Fitting a minibinder to a sigma-70 region 2 domain

This site asks a binder to cover methionines, branched hydrocarbon side chains and a tyrosine ring while accommodating nearby acidic groups and the polar backbone of a loop. It belongs to an RNA polymerase sigma-70 region 2 domain-containing protein from Rossellomorea, and the binder is a 93-residue minibinder. All structures and binding effects here are computed, and only experiments could confirm them.

Target sequence: MIFADMESIMRKIYKYCLSLTKSACQAEDLVQETMLKAYNVKSCEPGRILTISFLYTTAKNLFIDEKRRRVTGSVLKCKLLISQRKG

Starting binder: DIVINLTYEDVKELMMIQFNRKKDRWARKFIRKVEKKFSPKRARKIEKRLDRLVRRFERQLKEIADSDLPAQELNDQMNHAFDEFMSQLASLV

Co-folded model of the target and the binder:
Amino acid sequence: MIFADMESIMRKIYKYCLSLTKSACQAEDLVQETMLKAYNVKSCEPGRILTISFLYTTAKNLFIDEKRRRVTGSVLKCKLLISQRKG
Amino acid sequence: DIVINLTYEDVKELMMIQFNRKKDRWARKFIRKVEKKFSPKRARKIEKRLDRLVRRFERQLKEIADSDLPAQELNDQMNHAFDEFMSQLASLV
């Protein structure tokens, strides 16, 4: 059993989310949704042991759900400020 | 498999870190765009307004984090504050 600090865990989950989303903006959103979801699960099941594998699975499932719902609003919002497009 | 001990304080700290990272990323992207599009004098004026916006957002995050709300409600309010930041950022130019 290995306990890692939160910074190391966050680096791992962020890299995984980035590999899924291919976008830093979307990856940051996904990390946040993942950690909140994991906390909510633990709150409902206080004896539950959370693992990094559970975080990866949670992130993947959330990513698939977001992709299916086509949350283009978040993507467009992230692009709106970068894009000062003249065309 | 790595075991995670995730507390309310951990989740709150992670929210603060993530929203500040999002703010920093968008602010940097905005600065790069402004510096390419405008003269140095005009870019500096716009960046000064950006600094005020960033400080306002940082205060909002701290105030929300200091509230005694459930984690989901903290996240909802921080998202709302971030949406306002993004909207205000868009209106700087």

At the start, the binder's N-terminal loop pairs with the backbone of target Leu50 and Ile52. Its first helix runs from target Tyr39 to Glu28 and Asp29, and its third helix meets target Leu36 and Tyr39. Each trial makes substitutions in the baseline, the best binder so far.

Trial 1 makes Val11 to Asn, Arg21 to Glu and Trp26 to Tyr, and the binder is predicted to hold the target far more loosely. In the baseline, these first-helix residues respectively rest on target Tyr39, graze Glu28 and lie against Lys79. The variant has no reliable pose, so lost hydrophobic contact and charge repulsion are only possible explanations.

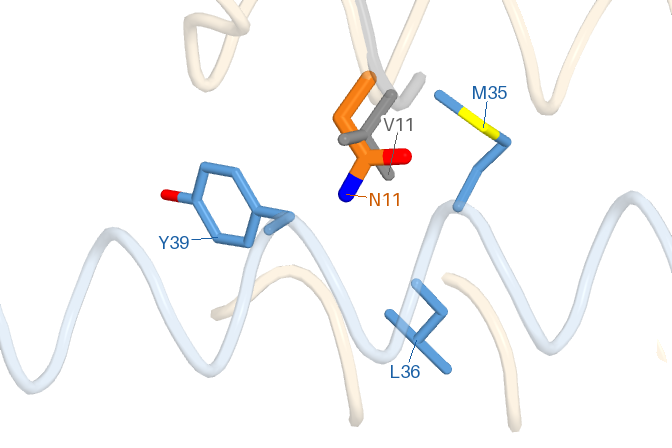
Val11 to Asn beside target Met35, Leu36 and Tyr39, with the old side chain gray, the new one orange and target residues blue. Only one of the repeated predictions is pictured each time, with dashes for its possible hydrogen bonds; the text goes by what most predictions agree on, which may be fewer bonds.

In trial 2, the binder is changed by Thr7 to Phe and Tyr8 to Leu. Predicted binding is impaired. Loop residue 7, formerly brushing target Tyr39, reaches Met6, Ile9, Met10 and Met35, while residue 8 leaves target Tyr39 for Ala38 and Lys42. The pose shifts and binder Ile4 and Leu6 lose contacts, which may outweigh the new packing.

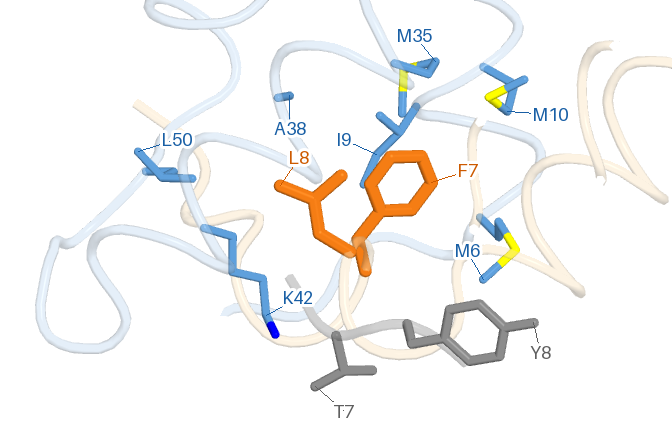
Thr7 to Phe and Tyr8 to Leu, overlaid in the new pose near target Met6, Met10, Met35 and Lys42.

I'd call trial 3, Ile4 to Val, Asn20 to Arg and Asn79 to Asp, a winner for predicted binding. On the third helix, Asp79 gains a hydrogen bond to target Gln32, while residue 20 still has no steady partner. The pose shifts: residue 4 leaves the hydrophobic cluster around target Leu50 and Ile52 for Ala4, binder Asp1 releases target Thr51 and Ser53, and binder Asn5 hydrogen-bonds to target Lys42 and the Leu50 backbone. No substitution can be credited alone, and all three enter the baseline.

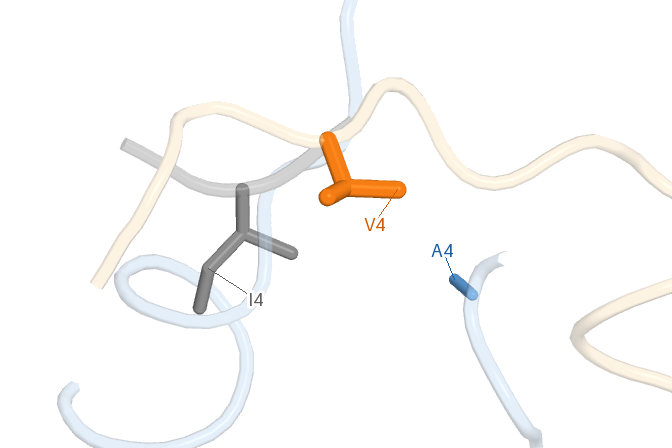
Ile4 to Val, overlaid in the new pose near target Ala4.

With Asn5 to Leu and Asp79 to Asn, trial 4 is predicted to bind more loosely. Asn79 keeps the bond to target Gln32, but Leu5 only skims the target's loop. The likelier cost is the loss of Asn5's hydrogen bonds, which a hydrocarbon side chain cannot make.

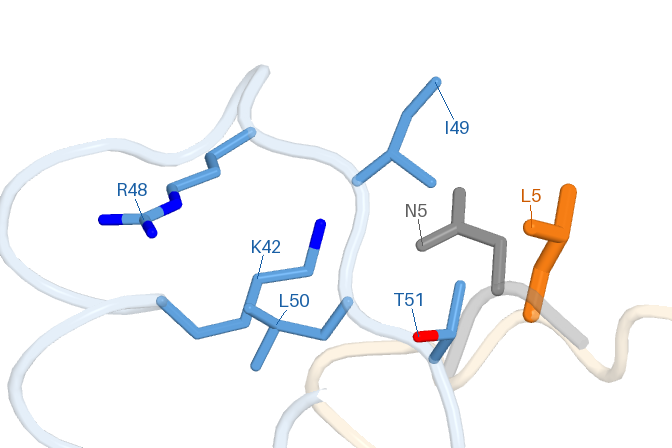
Asn5 to Leu beside target Lys42, Ile49 and Leu50.

Trial 5 changes the loop by Val4 to His, Asn5 to Leu and Leu6 to Trp. A large predicted impairment follows. Trp6 fills the cluster around target Ile52 but lacks Leu6's backbone pairing with target Leu50. Asn5's hydrogen bonds also vanish, and His4 leaves target Ala4. Added bulk seems a poor exchange for those bonds.

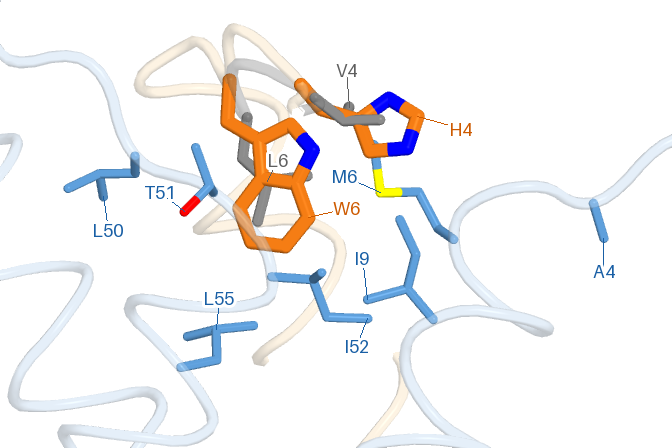
Leu6 to Trp and Val4 to His near target Ala4, Leu50 and Ile52.

I'd call trial 6, Leu6 to Ile, Leu14 to Tyr and Asp83 to Leu, a predicted loser. In a shifted pose, residue 6 moves from target Met6, Leu50 and Leu55 to Met35 and Tyr39. On the first helix, Tyr14 keeps target Met10 and Met35 but loses Met6 and Ile9, perhaps because the ring fits poorly. Residue 83 stays off the interface.

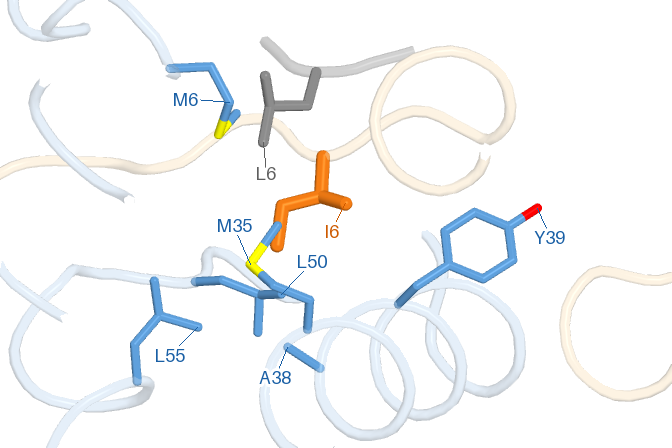
Leu6 to Ile, overlaid in the new pose near target Met35, Tyr39 and Leu50.

Trial 7, with Val4 to Gln, Phe19 to His and Arg25 to His, is expected to bind much like the baseline. Residue 19 largely lets go of target Gln32, and residue 25 loses its salt bridge to target Glu28. Gln4 may compensate by touching target Phe3 and hydrogen-bonding to the Ala4 backbone. The baseline stands.

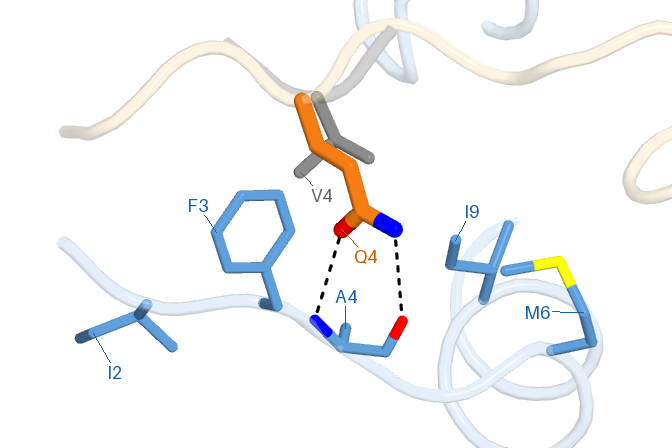
Val4 to Gln beside target Phe3 and Ala4.

In trial 8, the binder takes Val11 to Ala and Asp83 to Asn. Computed binding suffers greatly. Val11 spans target Ala38 and Tyr39, whereas alanine reaches only Tyr39, and the shifted binder loses hydrogen bonds to target Leu50. Since residue 83 has no steady contact either way, the smaller side chain at 11 is the likelier cause.

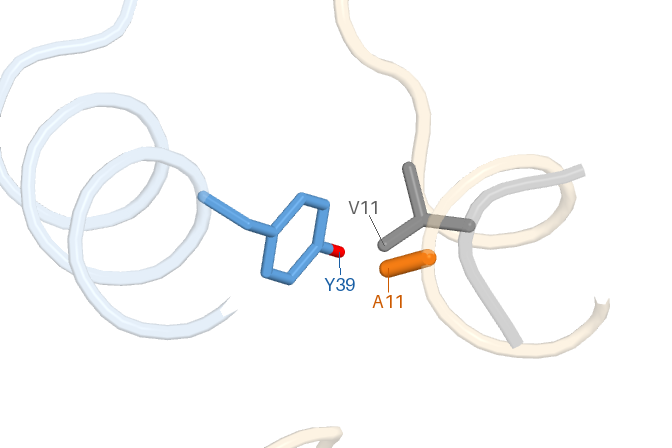
Val11 to Ala, overlaid in the new pose near target Tyr39.

I'd call trial 9, Ile17 to Trp, Gln72 to Arg and Leu74 to Ile, a heavy loser for predicted binding. Ile17 nestles against target Met6, Glu7 and Met10, but tryptophan merely grazes Met10, suggesting it is too large. The pose shifts, and third-helix residues 72 and 74 lose target Leu36 and Tyr39, respectively.

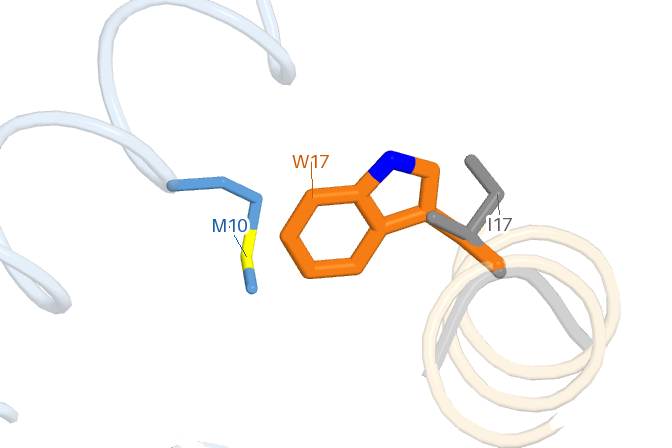
Ile17 to Trp, overlaid in the new pose near target Met10.

With Tyr8 to Phe, Lys12 to Arg and Leu74 to Asn, trial 10 is predicted to bind about as tightly as the baseline. Phe8 retains target Tyr39, Lys42 and Ser43, so the hydroxyl looks dispensable. Residue 12 stays on target Tyr39 while residue 74 mostly withdraws from it. None of these substitutions is kept.

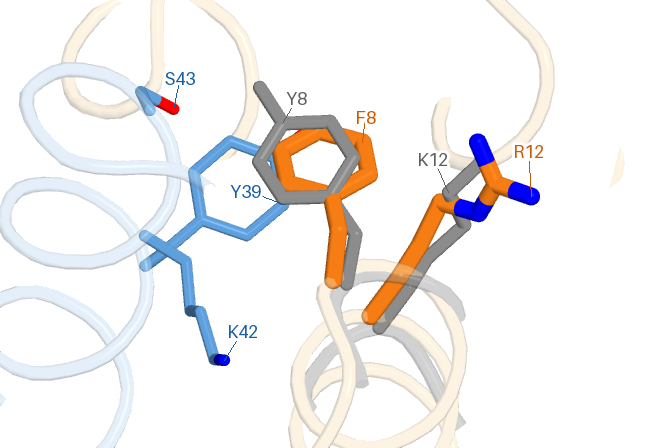
Tyr8 to Phe and Lys12 to Arg beside target Tyr39, Lys42 and Ser43.

Trial 11 changes the binder by Asn5 to Leu and Leu6 to Val. The modelled result is impaired binding. Leu5 takes over Leu6's contacts with target Met6, Leu50 and Leu55, including the backbone pairing, leaving Val6 only a backbone bond to target Lys42. Packing is thus merely transferred while Asn5's side-chain bonds disappear, a plausible net cost.

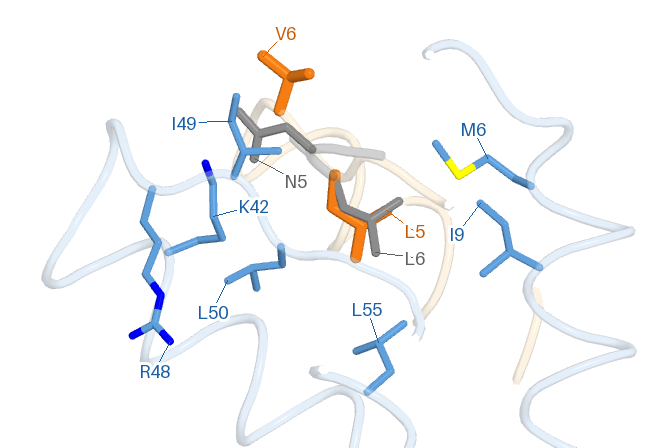
Asn5 to Leu and Leu6 to Val near target Met6, Lys42, Leu50 and Leu55.

I'd call trial 12, Tyr8 to Val, Arg25 to Leu and Asn75 to Arg, a predicted loser. Val8 no longer reaches target Ser43, and Leu25 cannot form the salt bridge to target Glu28. Arg75 trades target Leu36 for Gln32 and a salt bridge to Glu33, apparently too little compensation.

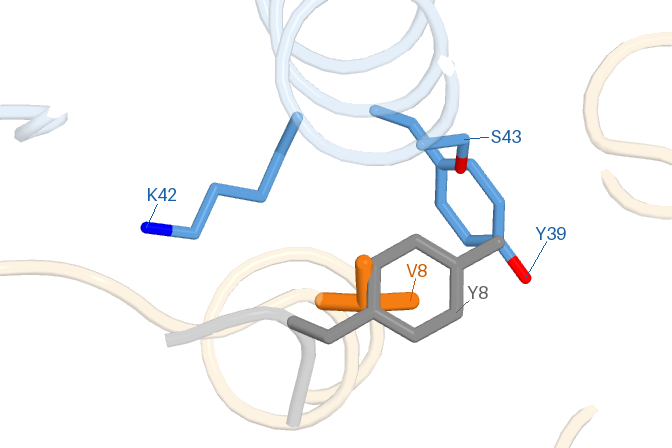
Tyr8 to Val beside target Tyr39, Lys42 and Ser43.

Trial 13, with Tyr8 to Asp and Leu14 to Trp, is expected to bind far more loosely. Asp8 replaces broad ring packing with a hydrogen bond to target Tyr39. Trp14 gains target Val31 but, like tyrosine earlier, loses Met6 and Ile9 as the pose shifts. Either substitution could be responsible.

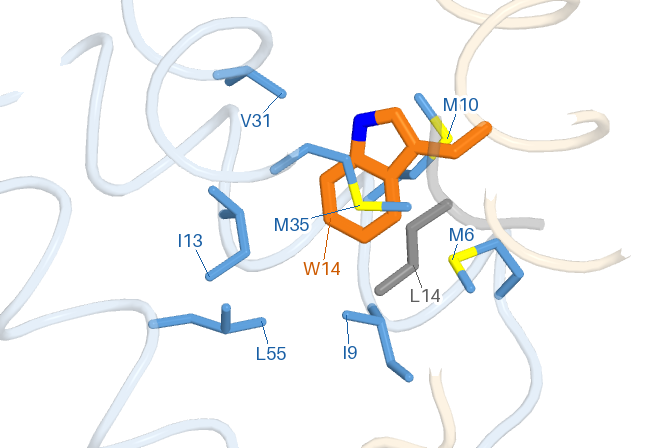
Leu14 to Trp among target Met6, Ile9, Met10, Val31 and Met35.

In trial 14, the binder is changed by Ile2 to Glu, Val4 to Ile and Val11 to Phe. What follows is a predicted impairment. Previously unengaged, residue 2 forms a salt bridge to target Lys12, and Ile4 returns to the cluster around target Leu50, while binder Asn5 loses its hydrogen bonds. Phe11 keeps target Tyr39 and exchanges Ala38 for Leu36. These mixed changes do not clearly explain the decline.

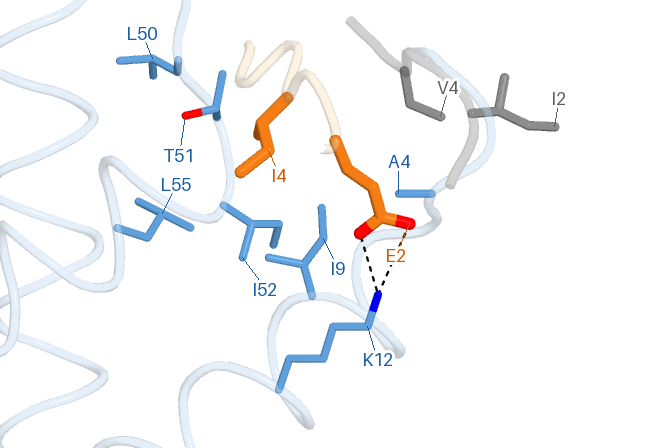
Val4 to Ile and Ile2 to Glu, overlaid in the new pose near target Lys12, Leu50 and Ile52.

I'd call trial 15, Lys22 to Glu and Arg25 to Ile, a loser by a wide predicted margin. Residue 22 gives up a hydrogen bond to target Gln32 and puts negative charge beside Glu28, just as residue 25 loses its salt bridge to that same acid. Repulsion probably replaces attraction.

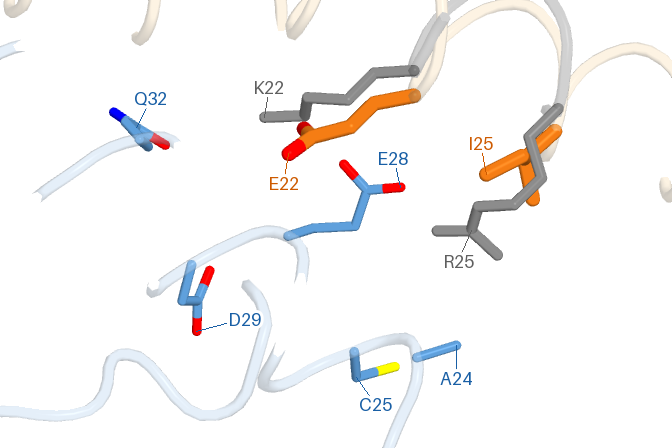
Lys22 to Glu and Arg25 to Ile near target Glu28, Asp29 and Gln32.

With Leu14 to Ala and Asn75 to Ser, trial 16 is predicted to bind more tightly. Ala14 keeps target Met6 and Met10 while releasing Ile9 and Met35. Ser75 stays on target Leu36 and adds a hydrogen bond to Gln32. Smaller side chains may let the helices settle better, though neither is tested alone. The pose shifts, with binder Asn5 letting go and Asp1 regaining target Thr51 and Ser53, but several losing variants share that rearrangement, so it cannot explain the gain by itself. Both substitutions join the baseline.

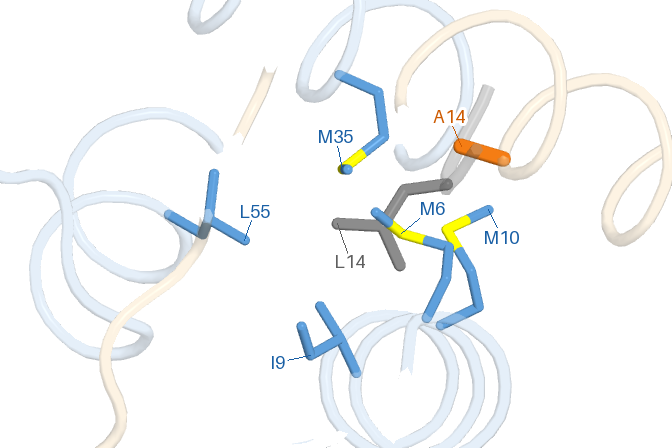
Leu14 to Ala among target Met6, Ile9, Met10 and Met35.

Trial 17 changes the binder by Asp1 to Asn, Leu6 to Met and Met86 to Ile. There is essentially no net effect on predicted binding. Asn1 keeps hydrogen bonds to target Thr51 and Ser53 and adds backbone pairing with target Ile2. Residue 6 extends from target Ala38 to Met35, Tyr39 and Lys42, while residue 86 remains unengaged. More contacts need not mean improvement, and the baseline stands.

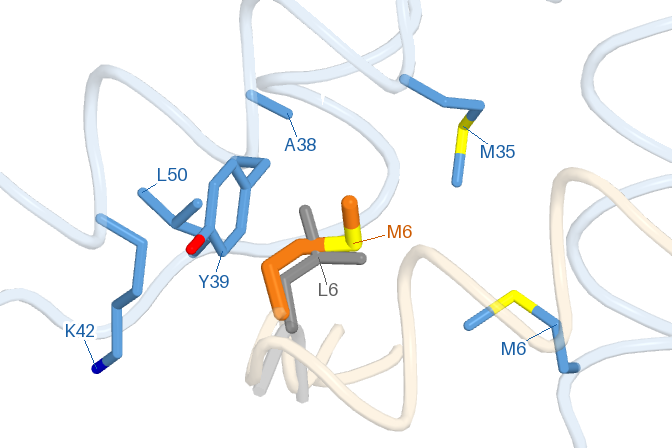
Leu6 to Met near target Met35, Ala38, Tyr39 and Lys42.

The best design is that of trial 16, carrying Ile4 to Val, Leu14 to Ala, Asn20 to Arg, Asn75 to Ser and Asn79 to Asp. It is predicted to bind far better than the starting binder, through a confidently modelled interface.

Final binder: DIVVNLTYEDVKEAMMIQFRRKKDRWARKFIRKVEKKFSPKRARKIEKRLDRLVRRFERQLKEIADSDLPAQELSDQMDHAFDEFMSQLASLV

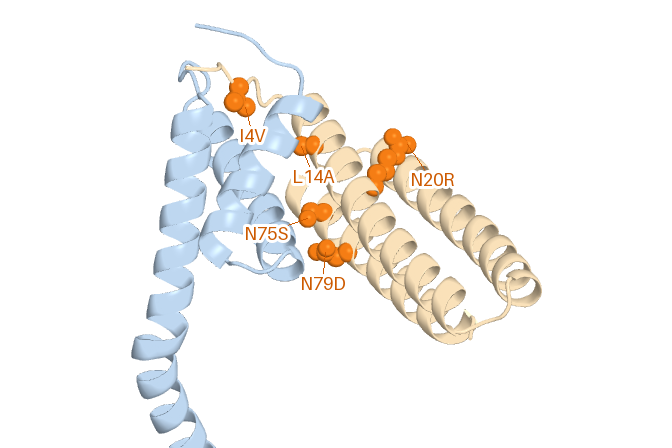
The final complex, with the target pale blue, the binder pale orange and side chains that differ from the start as orange spheres.

For this target, the predictions favor a binder loop whose residues 2 and 4 pair with the backbone of target Ile52 and Leu50. Position 1 suits a hydrogen-bonding Asp or Asn, position 4 a compact hydrophobe such as Val, which ends up back in the cluster around target Leu50, and position 6 Leu or Met. Leucine at 5 appears only in losing variants.

Along the first helix, they favor an aromatic ring at 8 and valine at 11 against target Tyr39, with a small residue at 14 and isoleucine at 17 against target Met6 and Met10. Basic residues at 22 and 25 suit target Glu28, although one variant with His25 holds level. On the third helix, short polar side chains at 75 and 79 supply hydrogen bonds to target Gln32.

The predictions disfavor large rings at 6, 11, 14 and 17, a smaller or polar residue at 11, removal of the ring at 8, and negative charge facing target Glu28. Because every trial combines substitutions, each of these preferences remains an inference.